# Designing a minibinder against a Bacteroidota thioredoxin family protein

This site posed a mixed chemical problem. Exposed hydrophobic side chains, on a loop and on the C-terminal helix, lay among lysines and stretches of accessible backbone. A binder had to cover the greasy surfaces while leaving the charged and polar groups with partners or water. The target was a thioredoxin family protein from Bacteroidota, and the binder was a miniprotein of 78 residues.

Target sequence: MEFLTNKNFDQKVLHNEKPVLVEIMTSSCPNCAAFDPIYKATEQANAEKADFFQLNAEDYLSIAKRYKVFGVPTLLYFRHGILVKKKSGIQSQEKMEKSISLIIGFSPEEAAAHEHKSLIQKLFGK

Starting binder sequence: SALERFAEELRGYSAEEVEDVFYELMFDYLYERGEFAVAASADDDDDDDDAFENELTLRFIEENPDETIREIRRRFRR

Co-folded model of the target and the binder:
């Protein structure tokens, strides 16, 4: 499982032609440790369909802030460089695979239409 | 409610104006208090919203409405 840095994030995530999953984690996170085998098994089963990465929020706090990550683990899904899903907590392999199957079919326009919106953005977005 | 008051006090601001300041303040608040890395256990329900983030956001609004409103207004000078 490859770790992202601020140096490679744009290339590996934002300019990727495939769906991208990014787990935001920390080294001392019990729930991240519990999630790790599920995430790795899901990567192995779906390596042809999507790229899977990890990012340590303690090392790259600015990226965690950019995507409004307030707890770990948090899973970010990107398609066509657009954040199309964000989910906090442990995710099942089945749920990750369902999400990959949905977003792999997005055009850039569909990805833009499904861009993740925060509660504040939904509240004020009219 | 605190949410309704928050929205009313900031009527006329764009979503981007409010969001940028709000989540910066919320992030710094949680990080300084050591609450940053706490997440829900297992959760595999709704695909629509992040219940964890939403609950934290609502709690922050309820606990810090006046200071947050004041800082947003100060940065955009309305």
């Amino acid at each position: 499982m490859e770790f992202l840095t601020n140096k490679n994030f744009d290339q590996k995530v934002l300019h990727n032609e495939k769906p991208v999953l990014v787990e935001i984690m920390t080294s001392s996170c019990p729930n991240c440790a519990a999630f790790d085998p599920i995430y790795k098994a899901t990567e192995q089963a779906n390596a042809e369909k999507a790229d899977f990465f990890q990012l340590n929020a303690e090392d790259y706090l600015s990226i965690a802030k950019r995507y409004k990550v307030f707890g770990v683990p948090t899973l970010l899904y990107f398609r066509h460089g657009i954040l199309v899903k964000k989910k906090s907590g442990i995710q099942s392999q089945e749920k990750m695979e369902k999400s990959i199957s949905l977003i792999i079919g997005f055009s850039p326009e569909e990805a833009a239409a499904h861009e993740h919106k925060s509660l504040i953005q939904k509240l004020f977005g009219k | 409610s605190a949410l309704e008051r928050f929205a009313e006090e900031l009527r006329g601001y764009s979503a981007e104006e409010v969001e940028d300041v709000f989540y910066e303040l919320m992030f710094d608040y949680l990080y300084e208090r050591g609450e940053f890395a706490v997440a829900a256990s297992a959760d595999d329900d709704d695909d629509d919203d992040d219940a964890f983030e939403n609950e934290l956001t609502l709690r922050f609004i309820e606990e810090n409405p006046d200071e947050t409103i004041r800082e947003i207004r100060r940065r955009f000078r309305r």

All structures and effects on binding described here were computed rather than measured, and may be mistaken.

In the starting model, binder helix 1 met target L123 and F124, while helix 2 ran from that C-terminal helix across target K68, F70 and L61. A long binder loop, ending in a run of aspartates, passed target K87, K95 and K98. Helix 3 then returned to target L119 and I120.

Each variant was built on the reference, meaning the best design up to that point, and compared with it. All changes were in the binder.

## The long loop and the start of helix 3

E53V, early in helix 3, was predicted to be helpful. The glutamate had formed a salt bridge with target K86, whereas the valine lay against target F70. The binder loop also gained contacts: A37 and the backbone of V38 with target V72, and A40 with target G71. Covering the aromatic ring may have been worth more than an exposed ion pair. This variant became the reference.

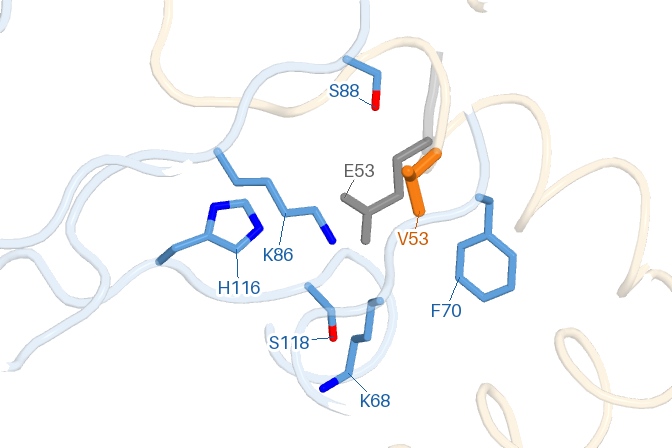
E53V near target F70, K86 and S88, with the old side chain in gray, the new one in orange and target residues in blue. These views use one predicted model apiece and draw its polar contacts as dashes; the discussion ignores those that don't recur across predictions.

With the loop changes A37L and D46E, the design ranked higher. Leucine kept the backbone hydrogen bond to target F70 and reached target A57 and V69 in place of V72. The new E46 only grazed target K95, giving up salt bridges to target K95 and K98, and helix 2 lost some contacts too. Better hydrophobic filling by leucine was a plausible cause, though neither change was tested alone at this stage. Both were carried forward.

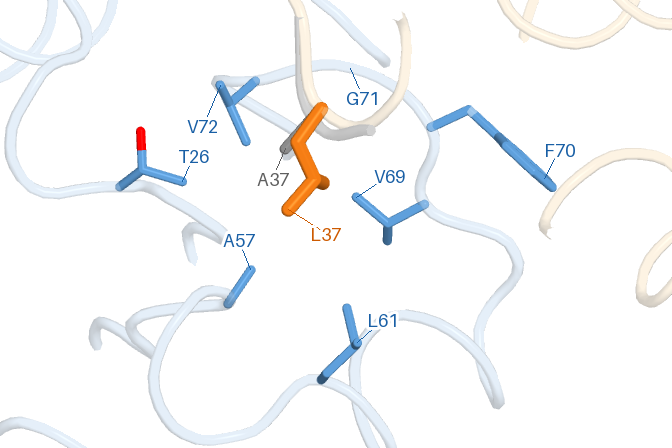
A37L among target A57, V69, F70 and V72.

## The helices around target K68 and Q121

E19L in helix 2 and T57L in helix 3 were together computed to be strongly unfavorable. L19 stayed against target K68 and Q121 and added I120, but lost the salt bridge to K68 and the hydrogen bond to target S118. L57 touched target L119 and I120, as threonine had, while binder D50 lost its hydrogen bonds to target S88. Lost polar bonds or extra bulk could have been responsible, and the reference stood.

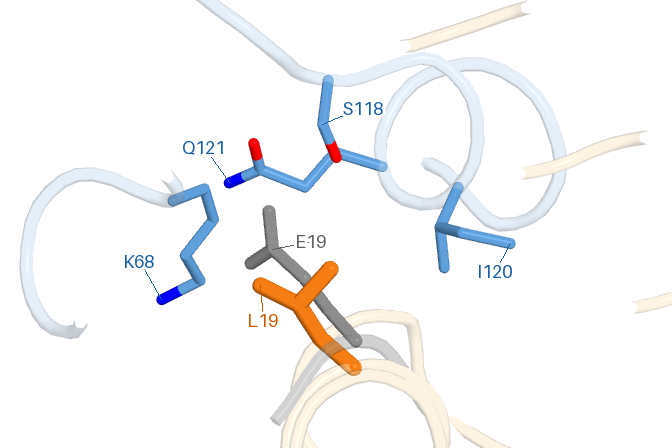
E19L beside target K68, S118, I120 and Q121.

Combining E19D with V38I and D43E in the loop left the ranking about the same. The shorter acid still bonded to target K68 and S118. I38 touched target C29 and N31 but lacked the backbone bond to target V72, and E43 lost a marginal contact with target K87. These changes were not kept.

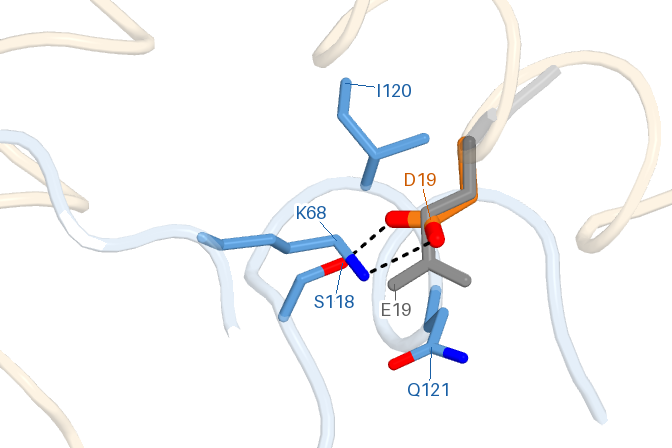
E19D with target K68, S118, I120 and Q121.

E19V, with A40V and E46K in the loop, was predicted to be harmless but no improvement, and was set aside. V19 touched target I120 and Q121 without bonding to K68 or S118. V40 preserved the backbone bonds to target N31 and V72 and added target G89, while K46 had no lasting partner. The salt bridge at binder position 19 thus appeared dispensable, which suggested that leucine's bulk at 19 or 57 had caused the earlier large drop.

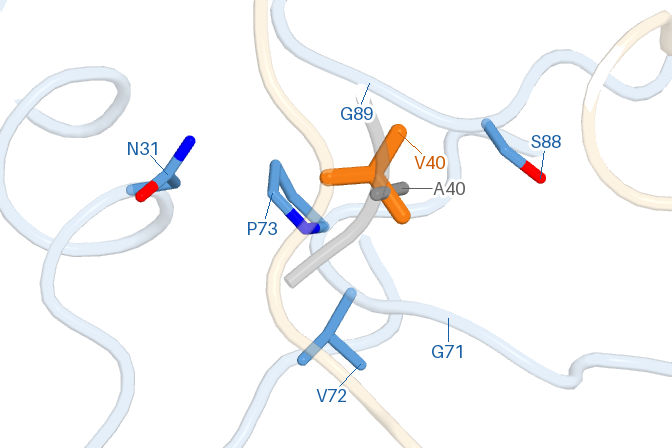
A40V near target N31, V72, S88 and G89.

A variant carrying A15V in helix 2 and N54S and L56Y in helix 3 ranked far lower and was dropped. V15 met target Q121 and F124 just as alanine had. S54 no longer reached target L119, Y56 lost leucine's light touch on target F70, and binder T57 came away from target I120. The pattern suggested a loosened helix 3, without singling out one change.

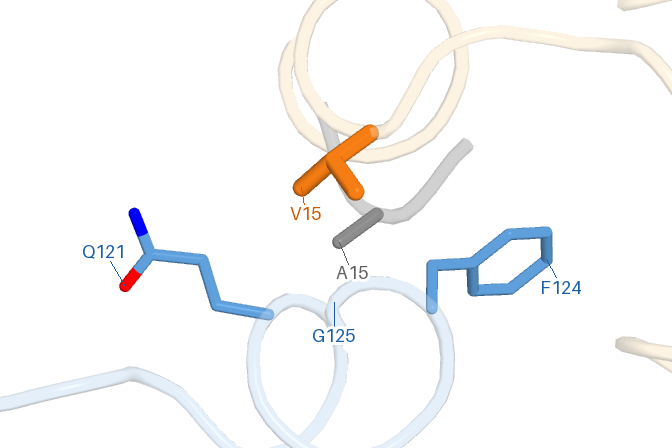
A15V next to target Q121, F124 and G125.

## The acidic loop and the target's C-terminal segment

The predicted effect of D44E and D48N, both in the acidic run, was neutral. E44 retained the backbone hydrogen bond to target K95. Where D48 had only skimmed the surface, N48 hydrogen-bonded to target H116 and the backbone of target V84, K86 and H114. An amide can donate hydrogen bonds that a carboxylate cannot, but these may simply have replaced bonds to water. The reference was unchanged.

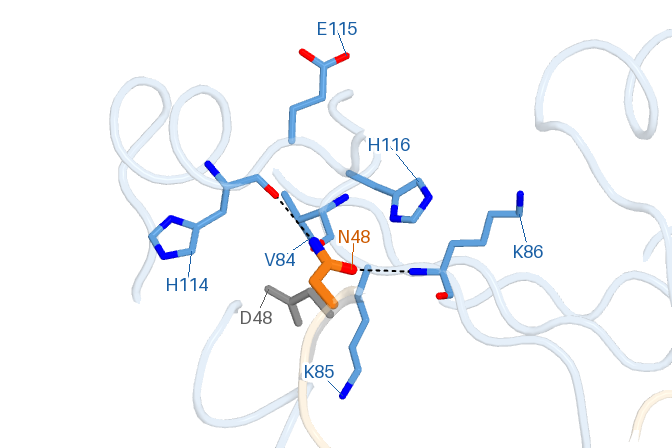
D48N among target V84, K85, K86, H114 and H116.

L10N in helix 1, together with D20E and Y23R in helix 2, was predicted to be very harmful. Y23 had rested against target K68, F70, S118 and I120. Arginine gave up that packing and brought a positive charge close to K68. N10 set a polar amide against target F124, and E20 lost only a faint contact with target K68. Removing the tyrosine seemed the likeliest cause, although L10N could have contributed. None of the changes was retained.

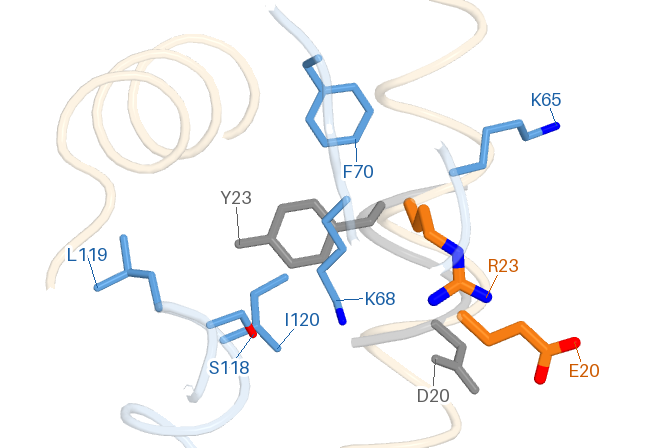
Y23R and D20E with target K65, K68, F70 and I120.

On its own, E16D in helix 2 made little difference to the ranking. The glutamate had no stable partner, whereas aspartate hydrogen-bonded to target Q121, and binder E19 gained contacts with target I120 and Q121. These additions brought no evident benefit, and the reference kept E16.

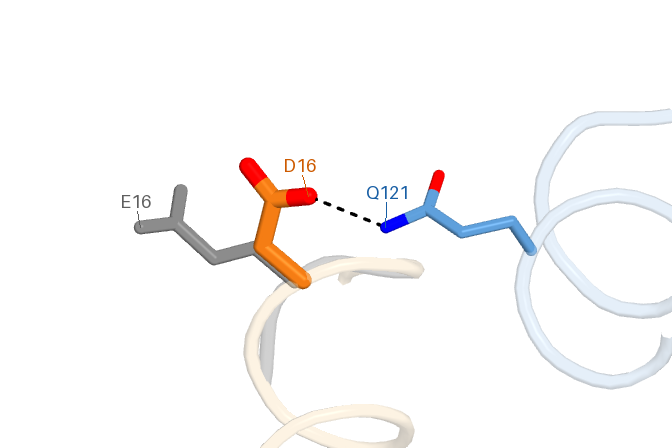
E16D beside target Q121.

For L3V in helix 1 paired with V18E in helix 2, the predicted effect was strongly negative. V3 still touched target L123, though binder A7 no longer did. V18 had contacted target I120 and F124, and glutamate kept only F124. The cost of stripping water from a carboxylate on this hydrophobic patch probably contributed to the drop. The pair was discarded.

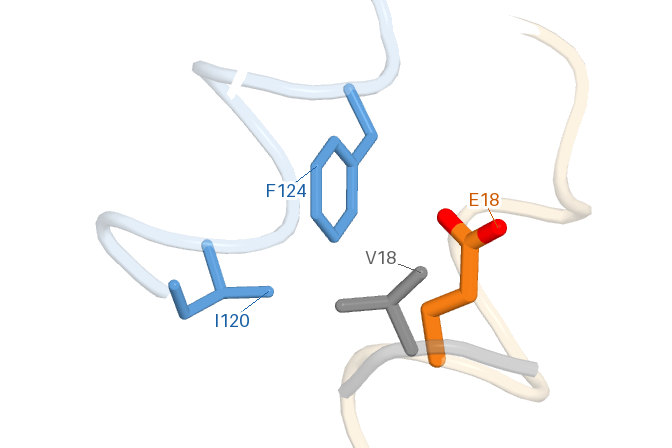
V18E with target I120 and F124.

N54D in helix 3 was computed to be neutral and was not adopted. Aspartate, which is close to asparagine in shape, maintained the contact with target L119 that serine had lost. The position apparently tolerated a negative charge.

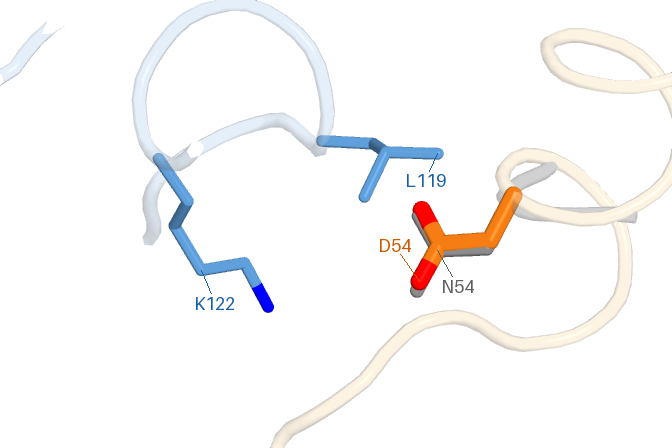
N54D near target L119 and K122.

Shrinking a helix 2 side chain with F22V was predicted to be harmless. Valine still reached target I120, so a smaller hydrophobic group seemed sufficient there. With nothing gained, F22 stayed in the reference.

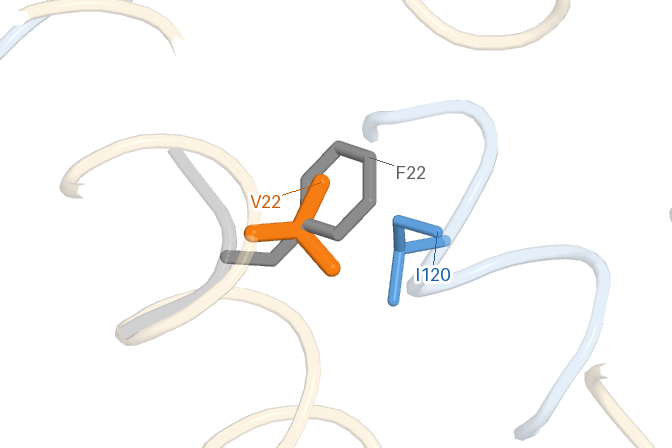
F22V next to target I120.

## The lysine-rich surface and the flanking helices

A7R in helix 1, combined with A42P and D45E in the loop, was computed to be favorable. R7 only brushed target L123 and F124, where alanine had sat against L123. P42, like alanine, lay at the fringe of target G89 and I90. The backbone bond from binder position 45 moved from target K95 to K87, and binder E19 and D43 gained contacts. Proline may have stiffened the loop, but the contacts gave no clear explanation. All three changes entered the reference.

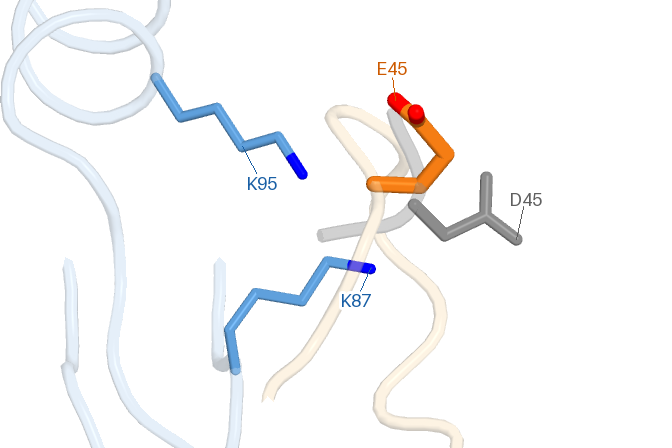
D45E with target K87 and K95.

Repeated on this new reference, N54D ranked about level with it. The aspartate kept the contact with target L119 and this time added a salt bridge to target K122. Such a pair may be worth little when surrounded by water, and N54 remained.

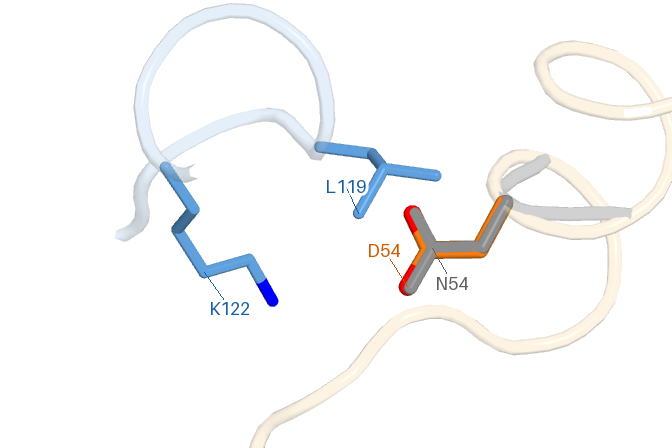
N54D alongside target L119 and K122.

The loop changes A40D, D48Y and D50Y ranked far lower and were rejected. D40 hydrogen-bonded to target N31 but lost alanine's fit against target G71 and S88, and the backbone bonds from binder positions 38 and 40 to target V72 disappeared. Y48 exchanged a backbone bond to target H116 for contact with S88. Y50 gave up a salt bridge to target K86 and hydrogen bonds to S88. Both ends of the loop appeared to have been unseated.

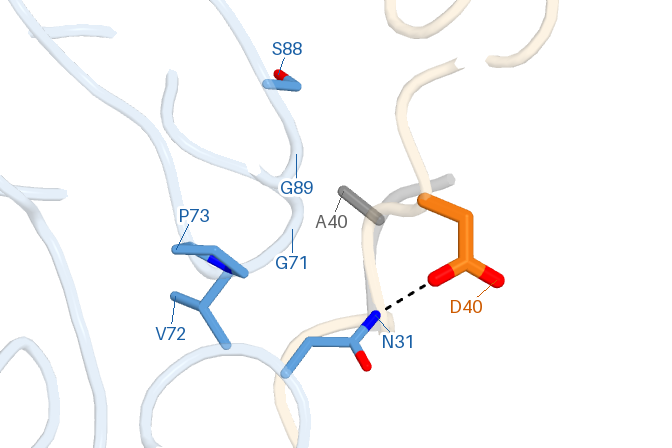
A40D among target N31, G71, V72 and S88.

In helix 1, F6W and L10I had a negative predicted effect. Both original residues had touched target F124. Isoleucine still did, but tryptophan met target I120 instead, and binder A15 lost target Q121. Since both replacements were hydrophobic, shape probably mattered here as well. Neither was kept.

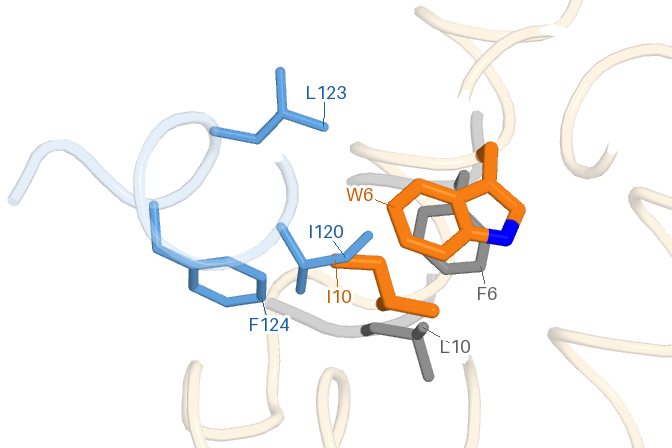
F6W and L10I near target I120, L123 and F124.

E16D in helix 2 with D49S in the loop was predicted to be neither helpful nor harmful. D16 again bonded to target Q121. Serine lost the salt bridge to target K122 but preserved the backbone bond to target K87, which does not require a charged side chain. The reference stood.

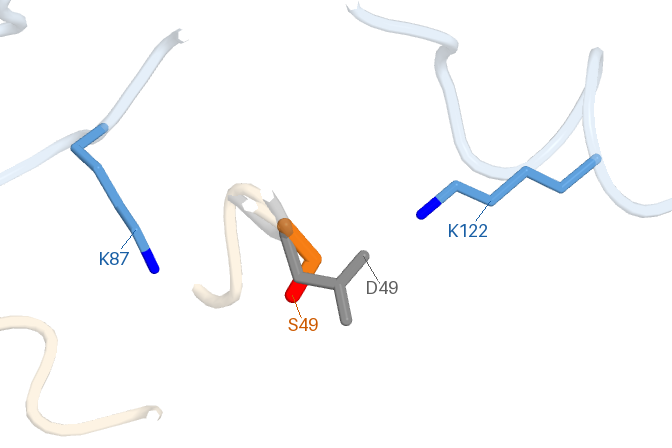
D49S with target K87 and K122.

E46D, restoring the starting residue in the loop, ranked about the same and was not carried forward. A glancing contact with target K85 gave way to a salt bridge with target K98, while binder E45 lost its backbone bond to target K87. This indifference supported the inference that A37L had supplied the earlier gain.

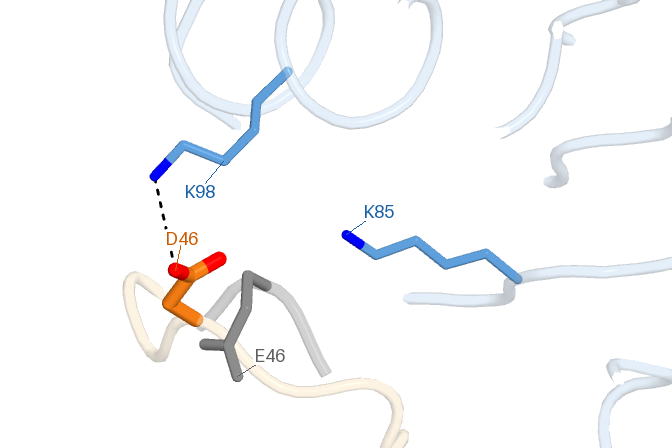
E46D near target K85 and K98.

E19K in helix 2, L37M in the loop and F52M in helix 3 were computed to be highly unfavorable as a set. K19 replaced the salt bridge to target K68 with a close approach of like charges, and lost the hydrogen bonds to target S118 and Q121. M37 kept its backbone bond but left target A57 and V69, while M52 retained the partners of phenylalanine. Repulsion and poorer hydrophobic fit could both have contributed, and the changes were dropped.

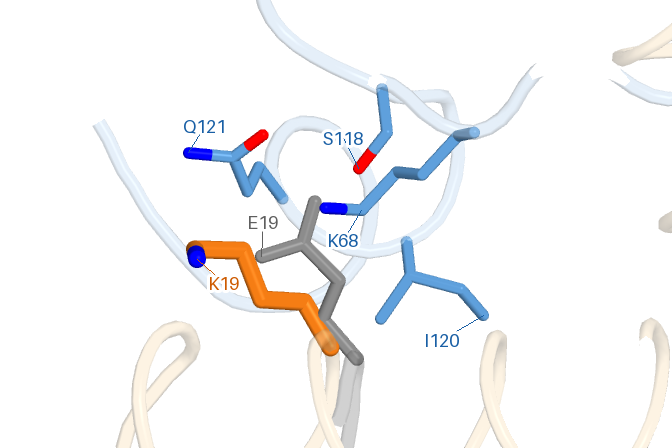
E19K beside target K68, S118, I120 and Q121.

## The whole interface

The best design carried A7R, A37L, A42P, D45E, D46E and E53V, and it ranked far higher than the starting design.

Final binder sequence: SALERFREELRGYSAEEVEDVFYELMFDYLYERGEFLVAASPDDEEDDDDAFVNELTLRFIEENPDETIREIRRRFRR

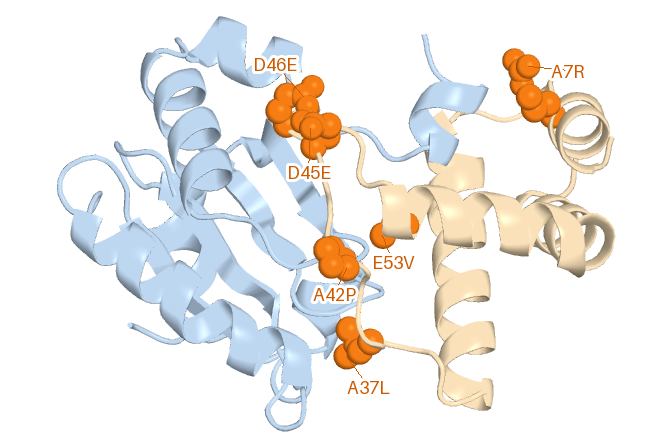
The final complex, with the target in pale blue, the binder in pale orange and side chains that differ from the start as orange spheres.

The predictions favored hydrophobic cover over two parts of the target. Around target F70, this came from binder Y23, M26, F27, L30, F36, F52, V53 and L56, with L37 reaching target A57 and V69. Valine in place of glutamate at 53 was the only gain traced to a single change. On the target's C-terminal helix, binder F6, L10, V18, F22, T57 and L58 covered L119, I120 and F124, and a smaller hydrophobic residue sufficed at 22.

In the binder loop, the favored designs paired their backbone with target V72, had a small nonpolar residue at 40, and used D50 to engage target K86 and S88. Additional salt bridges and hydrogen bonds around the edge generally earned nothing.

The features to avoid were inferred from combined changes and were therefore less certain. The predictions disfavored positive charge at binder 19 or 23 near target K68, polar or charged residues at binder 10, 18 and 40, and bulkier side chains at binder 6, 50, 56 and 57.